# Mutations in a minibinder designed against prephenate dehydrogenase

The target was prephenate dehydrogenase from Pseudomonadota.

Target sequence: MHDSVIDRLNDTLKELYHQAIDADKKLAALRAKGQAKFSAVLREDSDFITHADHFMPYVAELAEELELLSSSSEAEYQALLTRMVHKIQLLATTLGQFMRLD

Starting binder sequence: PSEEFRRFERLVEKGGELMELLLREEGYFEEARRRGELSPAARRFNAAIKFIADNRRPARLVLDIFRSFSEEEREEIFRDVMRVIERARAQ

The two are predicted to dock like this:
């Protein structure tokens, strides 16, 4: 039973949703001023399948993975968890760095 | 965009209605996912909406989530969601 790990991931994703909403609003403002012209907010060689110019689609990918983790077999669980943690760390770091830009 | 797509956009703006619909028809969405009938965007949109519902987040976030996808992805979401809903109604 992995309920406590799932609960912690759920809490983390709640925070990422808030950060992504704020970050996507900042992106929209920068783009209206012609100051953000990149096609993707994370590098193409990340573990994310998503390749998007907003942060929220990456959080949506993690939401899908949380569902998969919750229903995973014991054999699948550890590998999926490890990938999710790395992806969360990357996204959280990128969001933090982005939100500190003036 | 088609008139049906614009109607779907208005449903998205009324986020609570779409959220309730996705939750009510969850079994049909899971079956479509298993059959490979949902685009990646549609799978992730559905999962994100279920997540905000499960965590009692504001239904207005449905619009924010939808608008964050590309124009092509929004069309895919519309197509796949409506196909599942129409299948559910035919039962």
């Amino acid at each position: 039973m992995h309920d406590s790990v799932i609960d912690r991931l759920n809490d983390t994703l709640k925070e990422l949703y808030h950060q992504a909403i704020d970050a996507d609003k900042k992106l929209a403002a920068l783009r209206a001023k012609g100051q953000a012209k990149f096609s993707a907010v994370l590098r193409e060689d990340s573990d994310f399948i998503t390749h998007a110019d907003h942060f929220m689609p990456y959080v949506a990918e993690l939401a899908e993975e949380l569902e998969l983790l919750s229903s995973s077999s014991e054999a699948e669980y550890q590998a999926l968890l490890t990938r999710m943690v790395h992806k969360i760390q990357l996204l959280a770091t990128t969001l933090g760095q982005f939100m500190r830009l003036d | 965009p088609s008139e049906e797509f614009r109607r779907f956009e208005r449903l998205v703006e009324k986020g609570g209605e779409l959220m309730e619909l996705l939750l009510r028809e969850e079994g049909y969405f899971e079956e479509a996912r298993r059959r490979g009938e949902l685009s990646p965007a549609a799978r992730r949109f559905n999962a994100a909406i279920k997540f905000i519902a499960d965590n009692r987040r504001p239904a207005r976030l449905v619009l924010d989530i939808f608008r964050s996808f590309s124009e092509e992805e929004r069309e895919e979401i519309f197509r796949d969601v409506m196909r599942v809903i129409e299948r559910a109604r035919a039962q």

All structures and outcomes described here were model predictions, not experimental measurements.

## Trial 1: A47N+R57Q

In the starting design, the first template, binder Ala47 (helix 3) lay against target Ala63 and Glu64, and binder loop residue Arg57 against target His18. Our model estimated that A47N+R57Q greatly diminished binding. No reliable complex emerged. Asparagine may have been too large or polar for the alanine site, although the mutations were not tested separately.

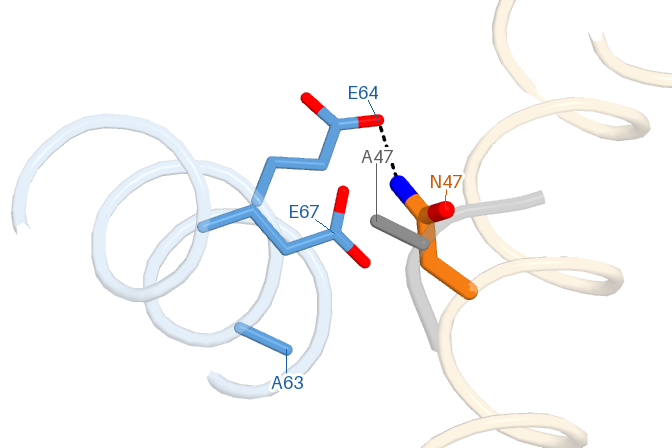
A47N with target Ala63, Glu64 and Glu67, showing the old side chain in gray, the new in orange and target residues in blue. Here and below, any dashes link polar atoms that lie close in one sampled model; a bond that most other predictions lack is treated as absent in the text.

## Trial 2: R44Q+F51Y

On binder helix 3, Arg44 formed a salt bridge with target Glu64 and touched Ile49, Ala60 and Glu61, while Phe51 rested on target Leu13, Lys14 and Tyr17. R44Q+F51Y amounted to a large downgrade in predicted binding. The binder could not be placed with confidence, perhaps owing to the lost charge, a hydroxyl entering a nonpolar site, or both.

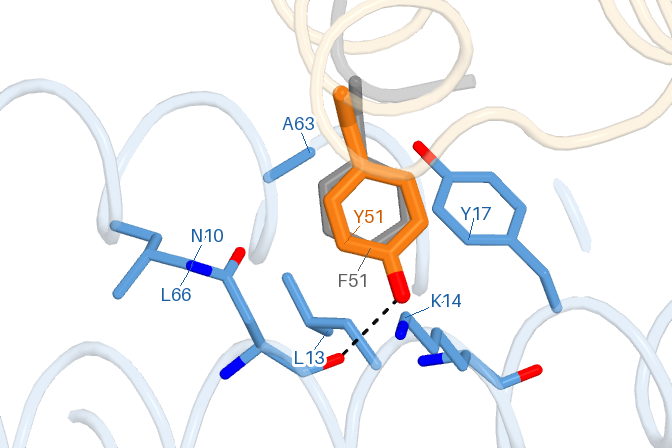
F51Y with target Leu13, Lys14 and Tyr17.

## Trial 3: R44L

Binder Arg44, the salt-bridge partner of target Glu64, was replaced alone. Following R44L, the binder was expected to bind far less tightly. Its position on the target became uncertain, probably because leucine offered neither the reach nor the charge to engage target Glu61 and Glu64.

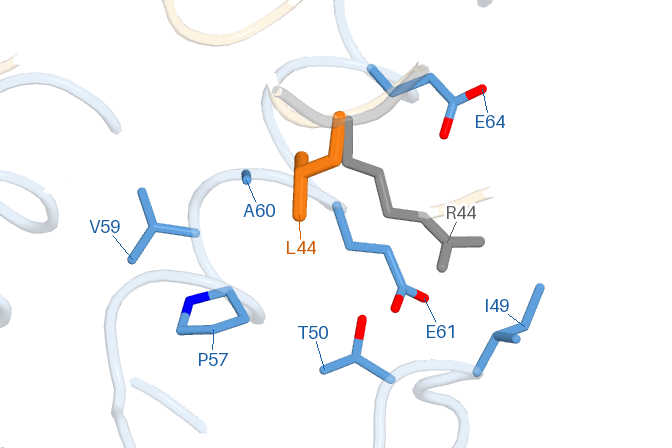
R44L laid onto the earlier design's pose, with target Ala60, Glu61 and Glu64.

## Trial 4: F51A+I65V

Binder Phe51 covered target Leu13, Lys14 and Tyr17, and binder Ile65 (helix 4) met target Met56. By our model's estimate, F51A+I65V sharply weakened binding. No dependable bound arrangement was found. Both mutations removed nonpolar surface; the lost ring was the likelier cause, but its effect was not isolated.

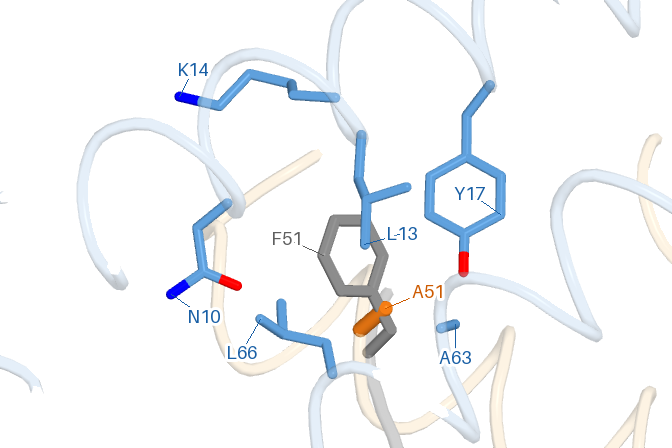
F51A with target Leu13, Lys14 and Tyr17.

## Trial 5: I65L

Binder Ile65, which lay against target Met56, was exchanged for its isomer. I65L represented a large upgrade in predicted binding, and the variant became the template. Leu65 only grazed target Tyr17, Met56 and Ala60, so contacts did not explain the size of the gain. Leucine's greater helix propensity and different branching may have helped helix 4 settle.

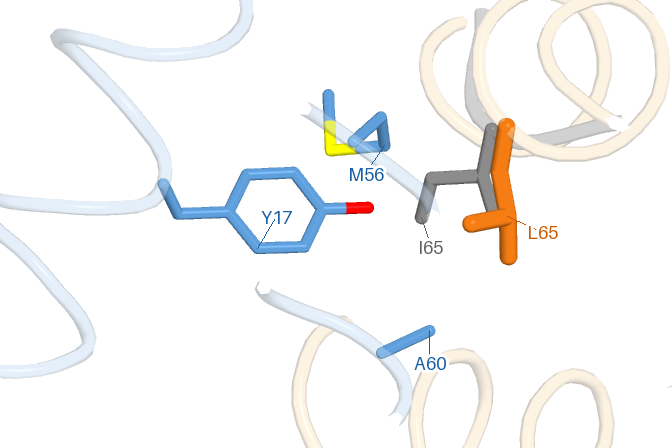
I65L with target Tyr17, Met56 and Ala60.

## Trial 6: R44L+F51Y

In the Leu65 template, binder Arg44 still paired with target Glu64, and binder Phe51 still covered target Leu13, Lys14 and Tyr17. After R44L+F51Y, binding was predicted to be much weaker. The model gave no trustworthy placement. R44L had been damaging alone, so the tyrosine's contribution could not be judged.

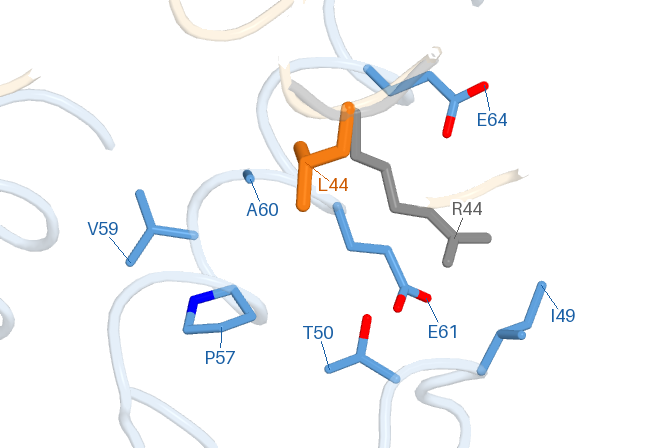
R44L superimposed on the earlier design's pose, with target Ile49, Ala60, Glu61 and Glu64.

## Trial 7: D54R+L61F

Binder Asp54 (helix 3) had no consistent target partner, whereas binder Leu61 (helix 4) touched target Tyr17 and Ile21. Our model estimated that D54R+L61F boosted binding, and both mutations entered the template.

Arg54 brushed target Glu67, and Phe61 lay against target His18 and Ile21. Elsewhere, the backbone of binder Ala48 gained a hydrogen bond to target Tyr17, while binder Phe51 and Asp64 reached target Asn10 and Ile21, respectively. Charge reversal near an acidic residue, the broader ring, or both could have been responsible.

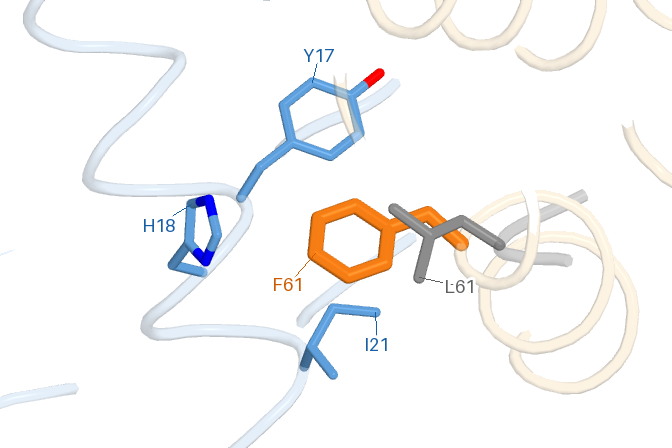
L61F with target Tyr17, His18 and Ile21.

## Trial 8: R44A

Binder Arg44 ran along target Ala60, Glu61 and Glu64, forming a salt bridge with the last. R44A was a large downgrade in computed binding. Ala44 retained only target Ala60, and the contacts that binder Ala48, Phe51 and Asp64 had gained in trial 7 disappeared. A new salt bridge from binder Arg54 to target Glu67 did not compensate. As with leucine, the result suggested that position 44 needed a long, cationic side chain.

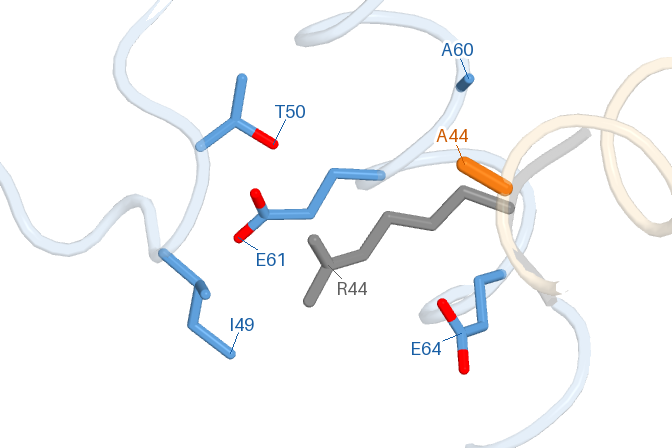
R44A with target Ala60, Glu61 and Glu64.

## Trial 9: A48G+I52F+F69Y

On binder helix 3, Ala48 touched target Ala60 and hydrogen-bonded through its backbone to target Tyr17, which binder Ile52 also contacted. Binder loop residue Phe69 rested on target Pro57. Following A48G+I52F+F69Y, the binder was predicted to hold the target far less tightly.

Gly48 scarcely reached target Ala60, Phe52 met target Tyr17 and Met56, and Tyr69 had no lasting partner. Other contacts shifted, with binder Phe61 losing target His18 and binder Asp64 losing target Ile21. A loosened helix, crowding at position 52 or the added hydroxyl could each have contributed.

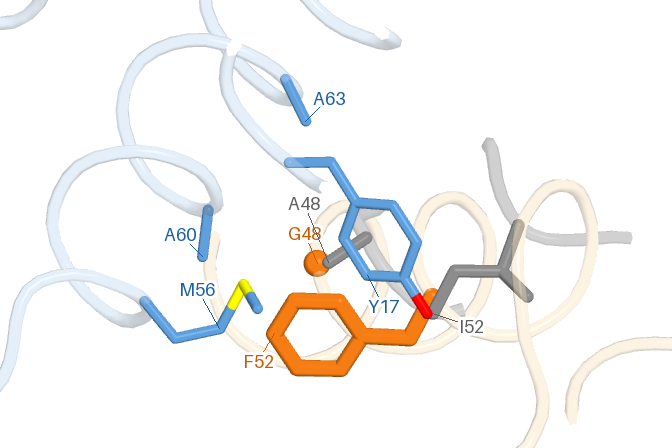
A48G+I52F with target Tyr17, Met56 and Ala60.

## Trial 10: I49V+R57L+F78A

Binder Arg57 hydrogen-bonded to target His18, while binder Ile49 (helix 3) and Phe78 (helix 5) made no persistent target contact. Our model estimated that I49V+R57L+F78A strengthened binding, and this variant became the template.

Leu57 settled against target Tyr17 and His18, and binder Arg54 formed a salt bridge with target Glu67. Val49 and Ala78 remained unengaged. Nonpolar packing on the aromatic rings was a plausible explanation, but indirect effects of the other mutations could not be excluded.

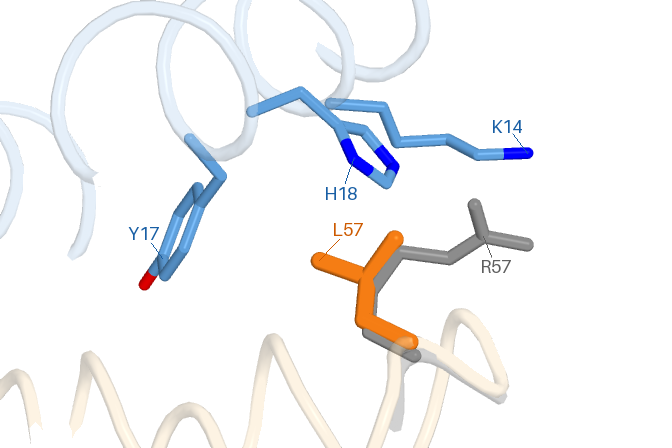
R57L with target Lys14, Tyr17 and His18.

## Trial 11: R33E+F69L

Binder Arg33 (helix 2) lacked a regular target partner, and binder Phe69 lay on target Pro57. R33E+F69L was roughly neutral for predicted binding and was not retained. Glu33 stayed unengaged and Leu69 kept the proline contact, suggesting that a ring was unnecessary there. Binder Arg44 lost its salt bridge to target Glu64, so arginine's value may have extended beyond that one pairing.

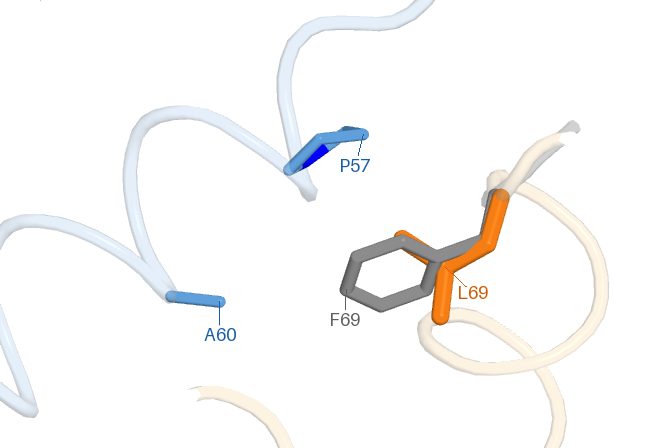
F69L with target Pro57 and Ala60.

## Trial 12: R43M

Binder Arg43 (helix 3) also formed a salt bridge with target Glu64. Following R43M, the binder was expected to bind about as tightly as the template, which was kept. Met43 only skimmed Glu64, and binder Ala47 lost target Ala63. This salt bridge appeared dispensable, possibly because binder Arg44 served the same carboxylate.

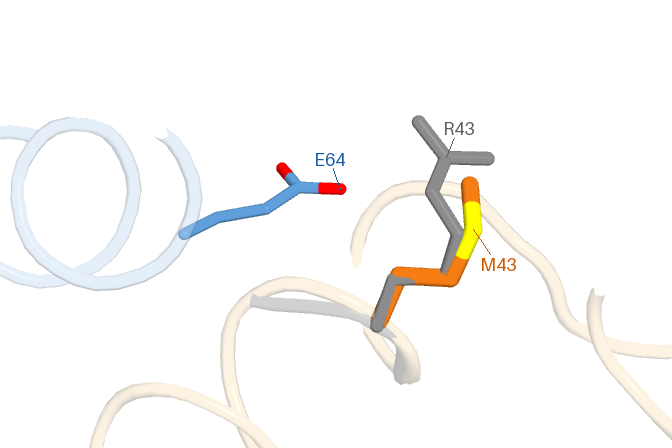
R43M with target Glu64.

## Trial 13: F51G+F69Y

Binder Phe51 sat among target Asn10, Leu13, Lys14, Tyr17 and Leu66, and binder Phe69 met target Pro57. Our model estimated that F51G+F69Y severely reduced binding. No well-defined complex remained. Removing the Phe51 ring probably left a gap at the interface, although F69Y, also present in trial 9, may have shared the responsibility.

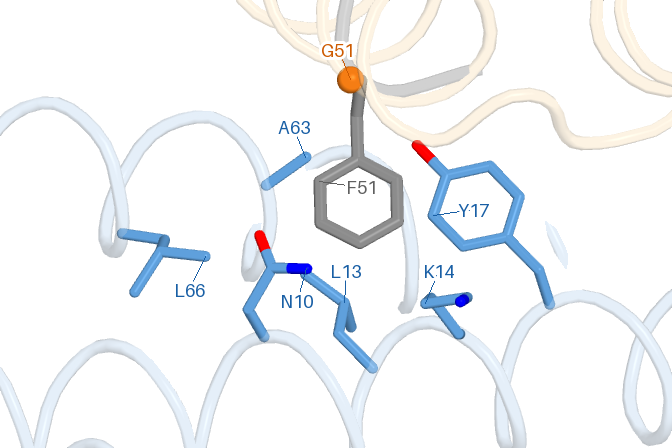
F51G laid onto the earlier design's pose, with target Asn10, Leu13, Lys14, Tyr17 and Leu66.

## Trial 14: K50R+L57F+S68G

Binder Lys50 (helix 3) formed a salt bridge with target Glu67, and binder Leu57 touched target Tyr17 and His18. Binder Ser68 (helix 4) contacted target His54 and Pro57, with a backbone hydrogen bond to the histidine. K50R+L57F+S68G was approximately neutral for modelled binding, leaving the template unchanged.

Arg50 preserved the salt bridge, Phe57 added target Lys14, and Gly68 made only glancing contact with target His54, Met56 and Pro57. Binder Arg60 was no longer close to the like-charged target Lys25. Small gains and losses may have cancelled.

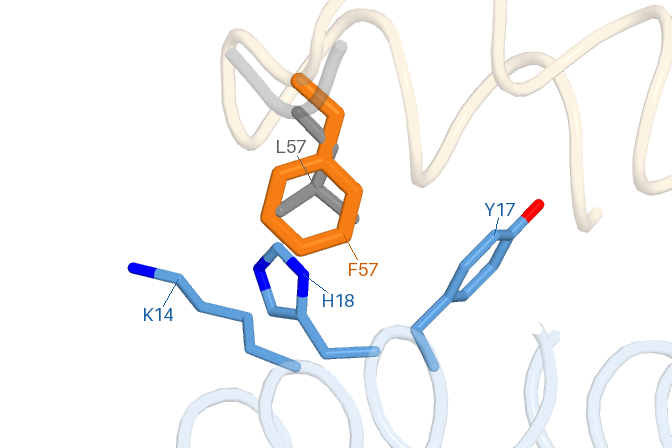
L57F with target Lys14, Tyr17 and His18.

## Trial 15: F61S

Binder Phe61 spanned target Tyr17, His18 and Ile21. After F61S, predicted binding was about as tight as before, and the mutation was not adopted. Ser61 touched and hydrogen-bonded to target Tyr17, which lost its contacts with binder Ala48 and Phe51. The new bond may have offset the lost packing.

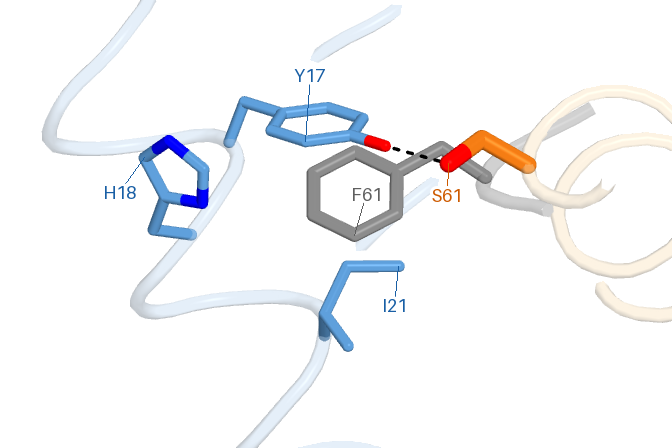
F61S with target Tyr17, His18 and Ile21.

## Trial 16: D64L

Binder Asp64 (helix 4) leaned on target Ile21. Our model estimated that D64L left binding essentially unchanged, and the template stood. Leu64 made the same contact, perhaps at a site too exposed to reward added hydrophobicity.

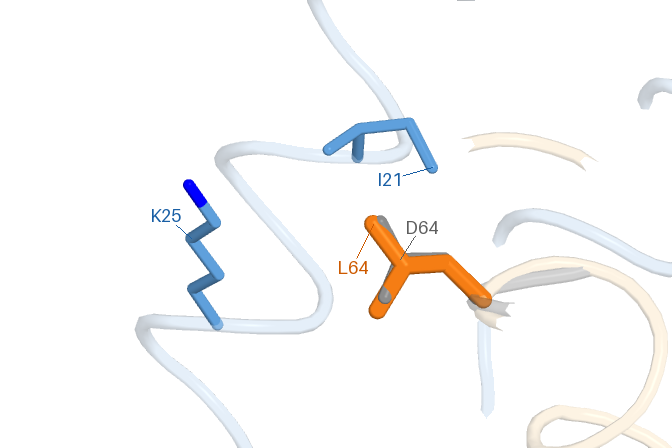
D64L with target Ile21 and Lys25.

## Trial 17: A47G+P58Y

Binder Ala47 fitted against target Ala63 and Glu64, and binder loop residue Pro58 grazed target His18. A47G+P58Y amounted to a downgrade in predicted binding and was not retained. Gly47 and Tyr58 only brushed target Glu67 and His18, respectively. Binder Arg44, Phe51 and Phe61 lost packing against target Glu64, Leu66 and Tyr17, in that order. Removing either the alanine methyl or proline's rigidity may have loosened the fit.

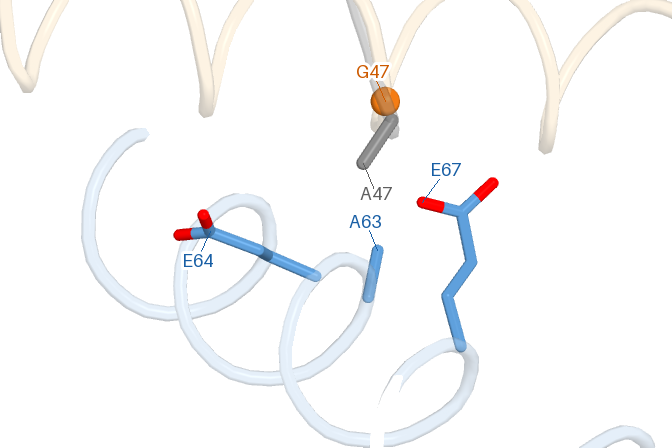
A47G with target Ala63, Glu64 and Glu67.

## Final design: I49V+D54R+R57L+L61F+I65L+F78A

The best design was the template established in trial 10, which also carried the mutations of trials 5 and 7. It was predicted to bind far better than the starting design, with a confidently modelled interface.

Final binder sequence: PSEEFRRFERLVEKGGELMELLLREEGYFEEARRRGELSPAARRFNAAVKFIARNRLPARFVLDLFRSFSEEEREEIARDVMRVIERARAQ

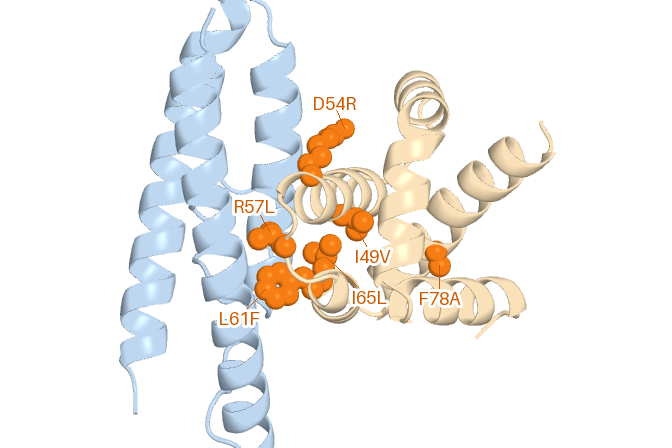
The whole final complex, with the target in pale blue, the binder in pale orange and side chains differing from the start as orange spheres.

## What the predictions favored

The predictions favored an interface anchored by binder helix 3. Position 44 needed arginine, among the residues tried, facing target Glu61 and Glu64. Phenylalanine at 51 appeared to suit the surface around target Leu13, Tyr17 and Leu66, and alanines at 47 and 48 the close approach to target Ala60 and Ala63, although these positions were only mutated in combinations. Cationic residues at binder 50 and 54 complemented target Glu67.

Beyond that helix, leucine at binder 65, beside target Met56, gave the clearest single gain. Nonpolar residues at binder 57 suited target Tyr17 and His18, and phenylalanine or leucine at binder 69 suited target Pro57. Binder positions 43, 61 and 64 tolerated quite different chemistry.

Above all, the predictions argued against shortening and neutralizing binder Arg44. With less certainty, they also disfavored replacing Phe51, placing glycine in the contact face of helix 3, enlarging positions 47 or 52, and introducing tyrosine at 69.